Interviewer: The target is 5-oxoprolinase from Sphingobacterium: MSTTRSFYQHLLEKFSAYSTEELIHLNNETVKSQGWGSSRATFRTAIIAAFSKKGIDLSHIVTKNDGFTSILSVPVKLVENTLVPINGDPSIGRD

The starting nanobody, numbered sequentially along its chain, is: EVQLVESGGGVVQPGGSLRLSCVASRIISDIYLRAWYRQTPGNQRDWLATISSSGSTYYADSVKGRFTVSRDNAKNTVYLQMNSLRPEDTALYYCRDLFYDYWGQGTLVTVSS

Designer: All the structures and outcomes here are computed predictions, not measurements.

Interviewer: In the binder's CDR3, F99 rests against target L26, E29, W36 and F43, and Y100 against F43. Is binding better or worse after F to I at position 99 and Y to F at position 100?

Designer: Better, the predictions say, so this variant becomes the current lead. I99 keeps target W36 and F43, while F100 has no stable partner. Elsewhere, binder L33 loses target E29, but CDR2 gains hydrogen bonds to E29 and N28 and packing against K32. The binder may settle more favorably, though neither replacement can be credited alone.

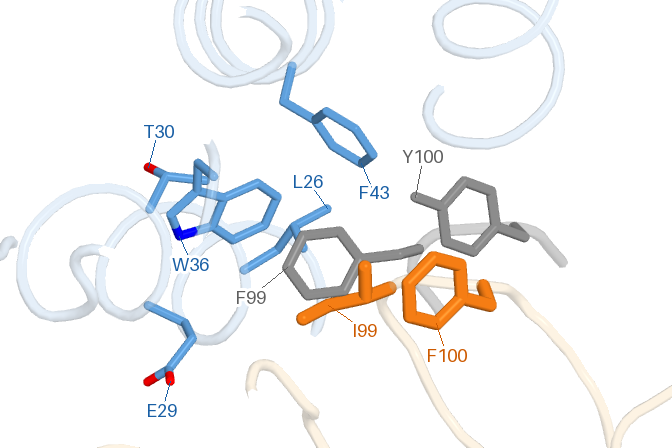
F to I at position 99 and Y to F at position 100, with old side chains gray, new ones orange and target residues, including W36 and F43, blue. The close-ups each come from a single predicted structure, whose polar contacts are dashed; the text counts only contacts that most of the models share.

Interviewer: Binder D101, in CDR3, lies against target K14 and Y18. Is D to G at position 101 an improvement or a regression?

Designer: A predicted regression. Glycine only grazes those residues, probably because it has no side chain to offer. Binder I99 gains a backbone hydrogen bond to target K14, but CDR2 loses some contact with E29 and K32.

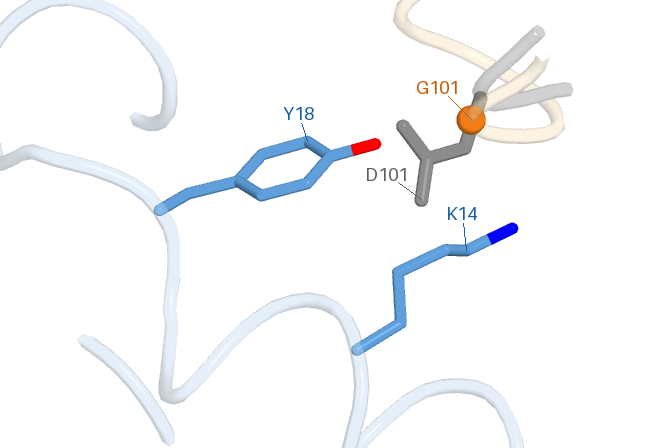
D to G at position 101, beside target K14 and Y18.

Interviewer: Binder T57, in CDR2, just brushes target R94. Does T to E at position 57 leave affinity intact?

Designer: Yes, predicted affinity is intact, though the replacement isn't kept. E57 finds no lasting contact, suggesting a peripheral position.

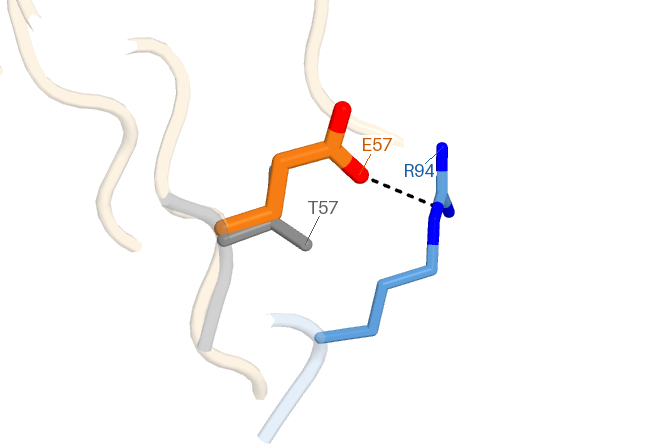
T to E at position 57, with target R94.

Interviewer: In CDR3, R96 leans on target Y18 and forms a salt bridge with E22, while I99 meets target W36 and F43. Is binding better or worse with R to H at position 96 and I to L at position 99?

Designer: Far worse in the prediction, with no reliable placement of the binder. Shorter, mostly neutral histidine probably cannot sustain the salt bridge, but the leucine may contribute too.

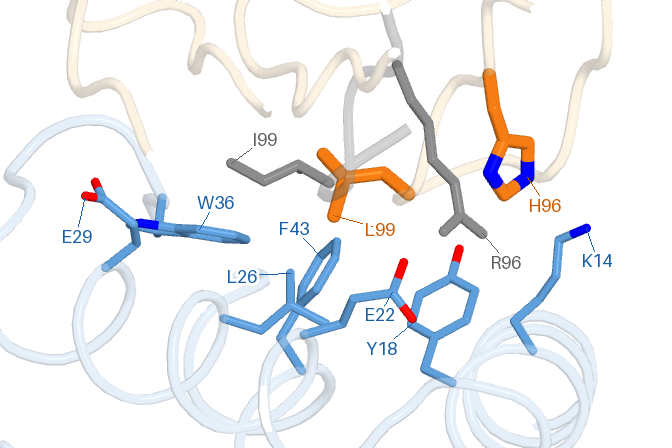
R to H at position 96 and I to L at position 99, near target Y18, E22, W36 and F43.

Interviewer: Binder I31, in CDR1, sits against target G35 and W36, and T57 skims target R94. Do I to V at position 31 and T to A at position 57 improve on the current lead?

Designer: No, modelled binding regresses. V31 keeps the same partners, A57 has no steady one, and binder S53 loses its backbone hydrogen bond to target E29. Valine may fill the space less well, but the replacements' effects can't be separated.

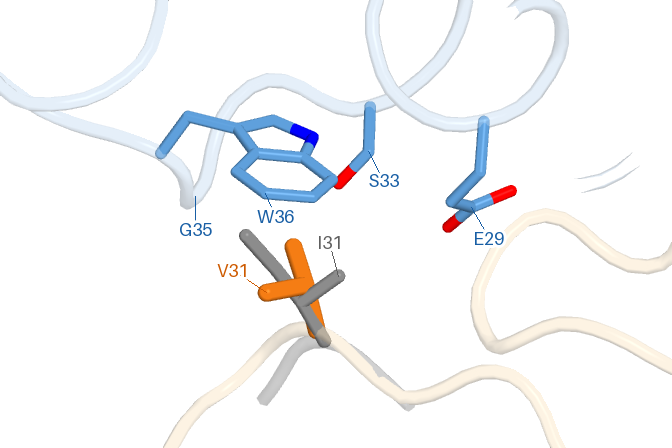
I to V at position 31, near target G35 and W36.

Interviewer: In CDR2, Y58 meets target H25 and hydrogen-bonds to N28. In CDR3, L98 contacts target Y18 and E22, with a backbone hydrogen bond to Y18. Does affinity survive Y to F at position 58 and L to I at position 98?

Designer: No, predicted affinity drops sharply, and the binder's position becomes uncertain. Phenylalanine lacks the hydrogen-bonding hydroxyl, and isoleucine branches closer to the backbone. Either could be responsible.

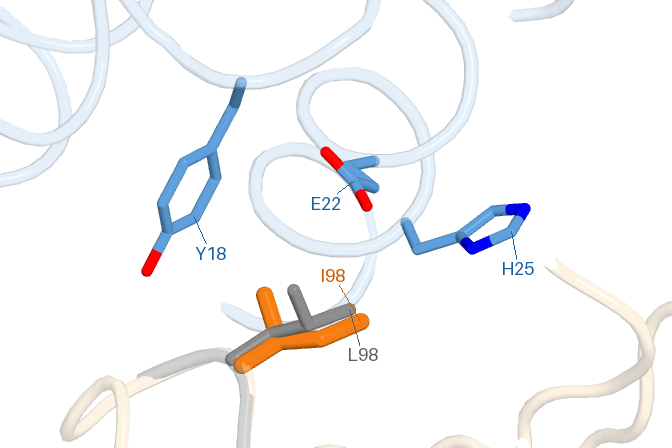
L to I at position 98, overlaid on the earlier design's pose, with target Y18, E22 and H25.

Interviewer: Binder F100 has no consistent target contact. Is binding better or worse after F to R at position 100?

Designer: Worse, as modelled. R100 grazes target K14, and binder S53 loses its backbone hydrogen bond to target E29. Bringing positive charges together may be the cost.

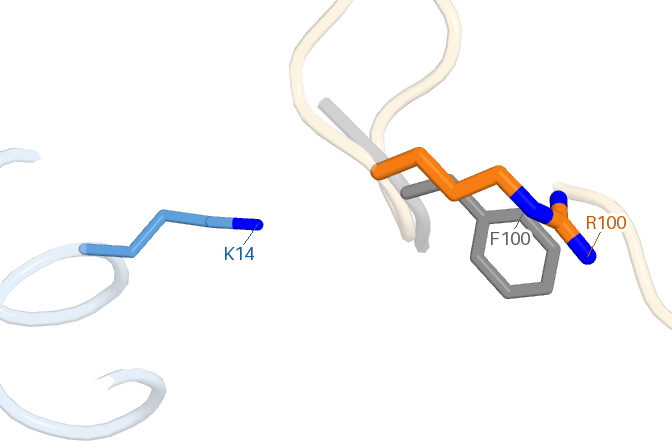
F to R at position 100, beside target K14.

Interviewer: Binder S52, in CDR2, sits against target E29 and hydrogen-bonds to it. Is S to G at position 52 an improvement or a regression?

Designer: A predicted improvement, and this variant becomes the current lead. G52 hardly reaches E29, but binder L33 regains its packing there. Removing the side chain may let E29 settle closer while binder S53 and S54 still supply hydrogen bonds.

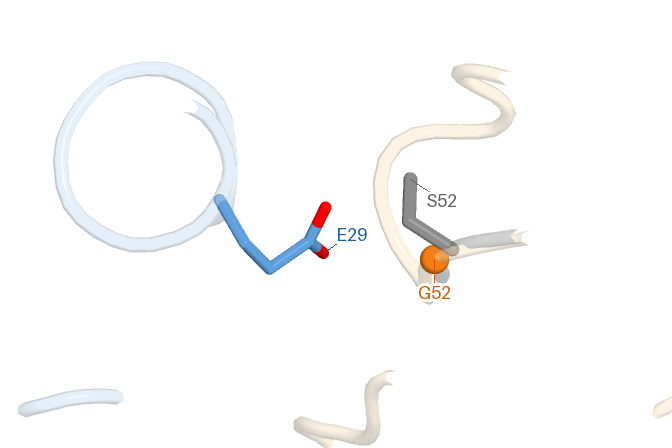
S to G at position 52, beside target E29.

Interviewer: Binder L33, in CDR1, nestles against target H25, L26 and E29, while R96 holds target Y18 and E22. Do L to Q at position 33 and R to N at position 96 preserve affinity?

Designer: No, computed affinity falls steeply, and no dependable pose emerges. Losing a hydrophobic side chain, a positive charge or both could explain it.

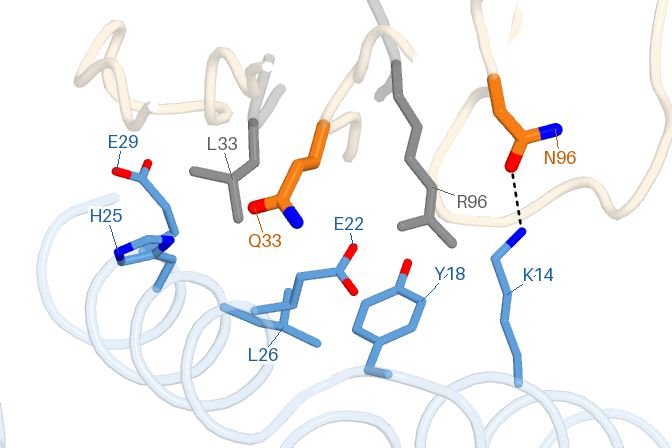
L to Q at position 33 and R to N at position 96, near target Y18, E22, H25 and L26.

Interviewer: Binder S53, in CDR2, makes side-chain and backbone hydrogen bonds to target E29. Is binding better or worse after S to A at position 53?

Designer: Neither; it is expected to be similar, and serine stays. A53 retains the backbone bond, so the hydroxyl seems dispensable.

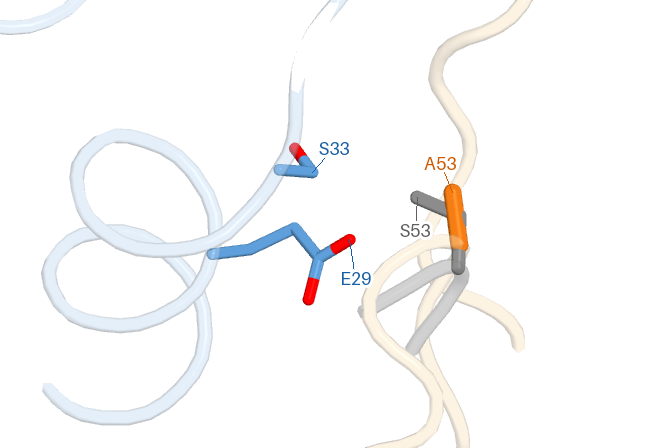
S to A at position 53, with target E29 and S33.

Interviewer: Binder D101 adjoins target K14 and Y18. Is D to R at position 101 a gain or a setback?

Designer: A large predicted setback, leaving no trustworthy pose. Arginine probably repels K14, and its bulk may add to the problem.

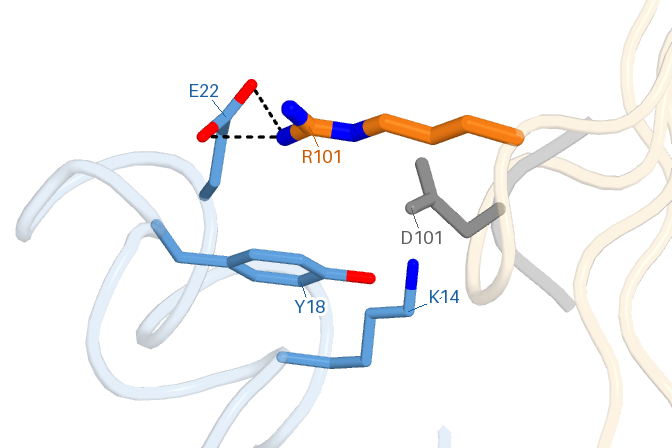
D to R at position 101, near target K14, Y18 and E22.

Interviewer: At that same contact with target K14 and Y18, does D to V at position 101 leave affinity intact?

Designer: No, modelled affinity drops. V101 touches K14 but loses Y18. Together with glycine and arginine, this suggests that a small acidic side chain suits the spot beside the lysine.

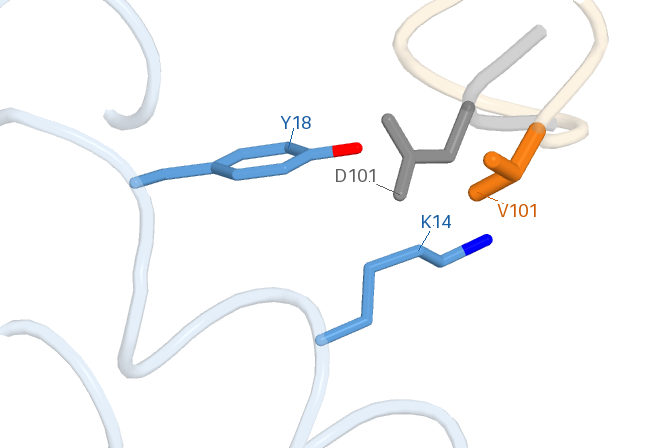
D to V at position 101, beside target K14 and Y18.

Interviewer: Binder Y32, in CDR1, scarcely meets target E29. Is binding better or worse after Y to D at position 32?

Designer: Predicted binding is about the same, so tyrosine stays. D32 also only brushes E29. Binder D30, S53 and F100 pick up contacts with target G35, S33 and F43, respectively, without evident benefit.

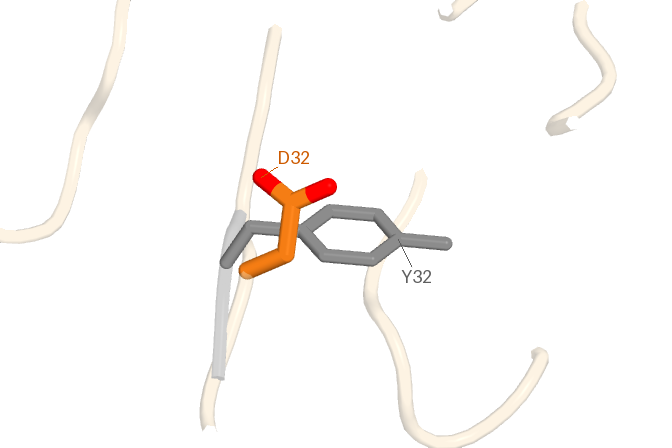
Y to D at position 32, with no target residue close enough to draw.

Interviewer: Binder I31 lies on target G35 and W36, and Y58 engages target H25 and N28. Are I to D at position 31 and Y to V at position 58 an improvement or a regression?

Designer: A large computed regression, with no convincing bound arrangement. A charge beside W36 could be costly, as could losing tyrosine's ring and hydroxyl.

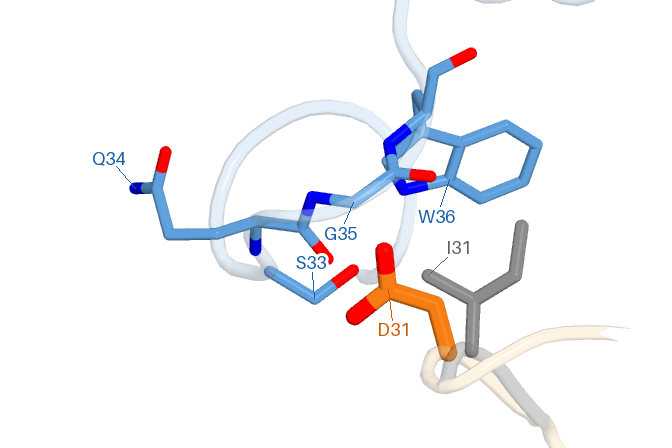
I to D at position 31, overlaid on the earlier design's pose, with target S33 through W36.

Interviewer: Binder Y58 contacts target H25 and N28, and D101 contacts target K14 and Y18. Does affinity hold with Y to L at position 58 and D to R at position 101?

Designer: No, predicted affinity falls sharply, and the pose is unresolved. R101 is very damaging alone, so this says little about the leucine.

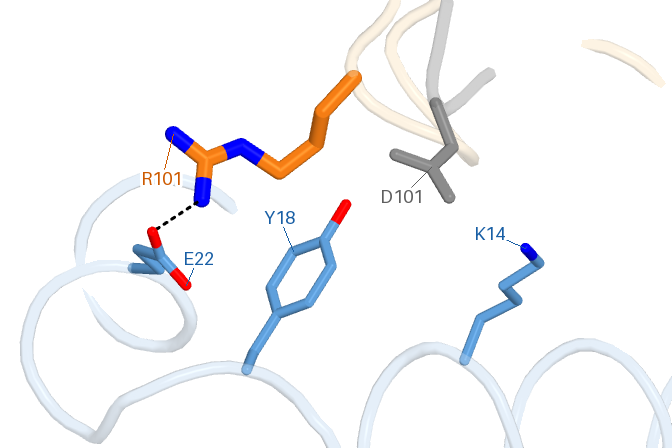
D to R at position 101, with target K14, Y18 and E22.

Interviewer: Binder R96 rests on target Y18 and pairs with E22. Is binding better or worse after R to S at position 96?

Designer: Far worse, by prediction. S96 holds no stable target contact. This replacement isolates the arginine, whose reach and charge probably both matter.

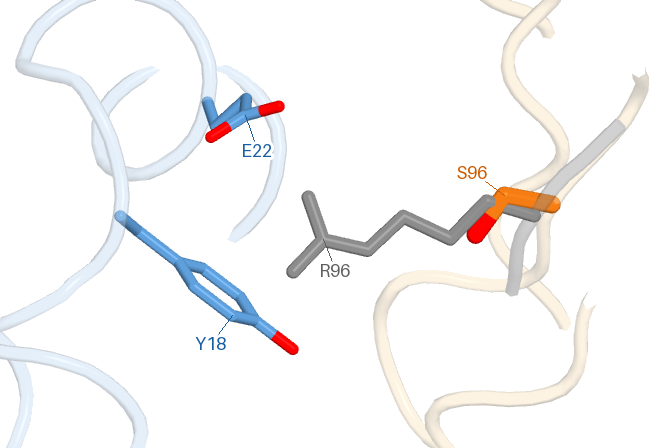
R to S at position 96, near target Y18 and E22.

Interviewer: Binder Y58 lies against target H25 and hydrogen-bonds to N28. Is Y to W at position 58 an improvement or a regression?

Designer: A modelled regression. W58 touches both residues, and binder W47 gains contact with target E21, but the hydrogen bond to N28 is gone. Extra packing apparently doesn't make up for it.

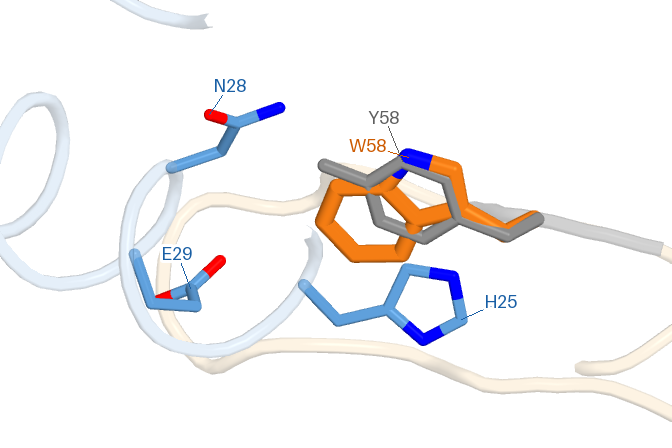
Y to W at position 58, with target H25, N28 and E29.

Interviewer: Which design is best overall?

Designer: The one combining S to G at position 52, F to I at position 99 and Y to F at position 100. It has a confidently modelled interface and is predicted to bind far better than the start: EVQLVESGGGVVQPGGSLRLSCVASRIISDIYLRAWYRQTPGNQRDWLATIGSSGSTYYADSVKGRFTVSRDNAKNTVYLQMNSLRPEDTALYYCRDLIFDYWGQGTLVTVSS

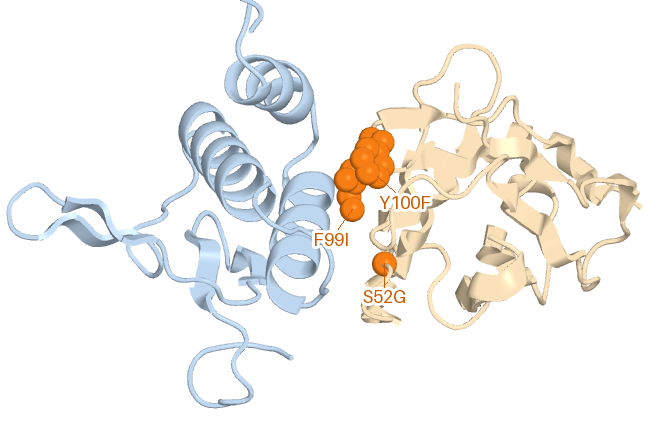
The whole final complex, with the target pale blue, the binder pale orange and side chains that differ from the start as orange spheres.

Interviewer: What does this target want from a binder?

Designer: The predictions most clearly favor a long, positive R96 reaching target E22 and Y18, a small, acidic D101 beside target K14, and Y58 offering a ring to target H25 and a hydrogen bond to N28.

The favored design also packs hydrophobic I31 and I99 around target W36, L33 against target L26, and L98 against target Y18, though these positions only change in pairs. Its framework Y37 and CDR2 T50 hydrogen-bond to target E22 and H25, respectively. Near target E29, the predictions favor glycine at binder position 52, with backbone hydrogen bonds from positions 53 and 54.

Binder positions 32, 53 and 57 tolerate the single replacements tried. The predictions argue against shortening R96, exchanging Y58 for a bulkier ring, removing the acid at position 101, or putting arginine at position 100 or 101, near target K14.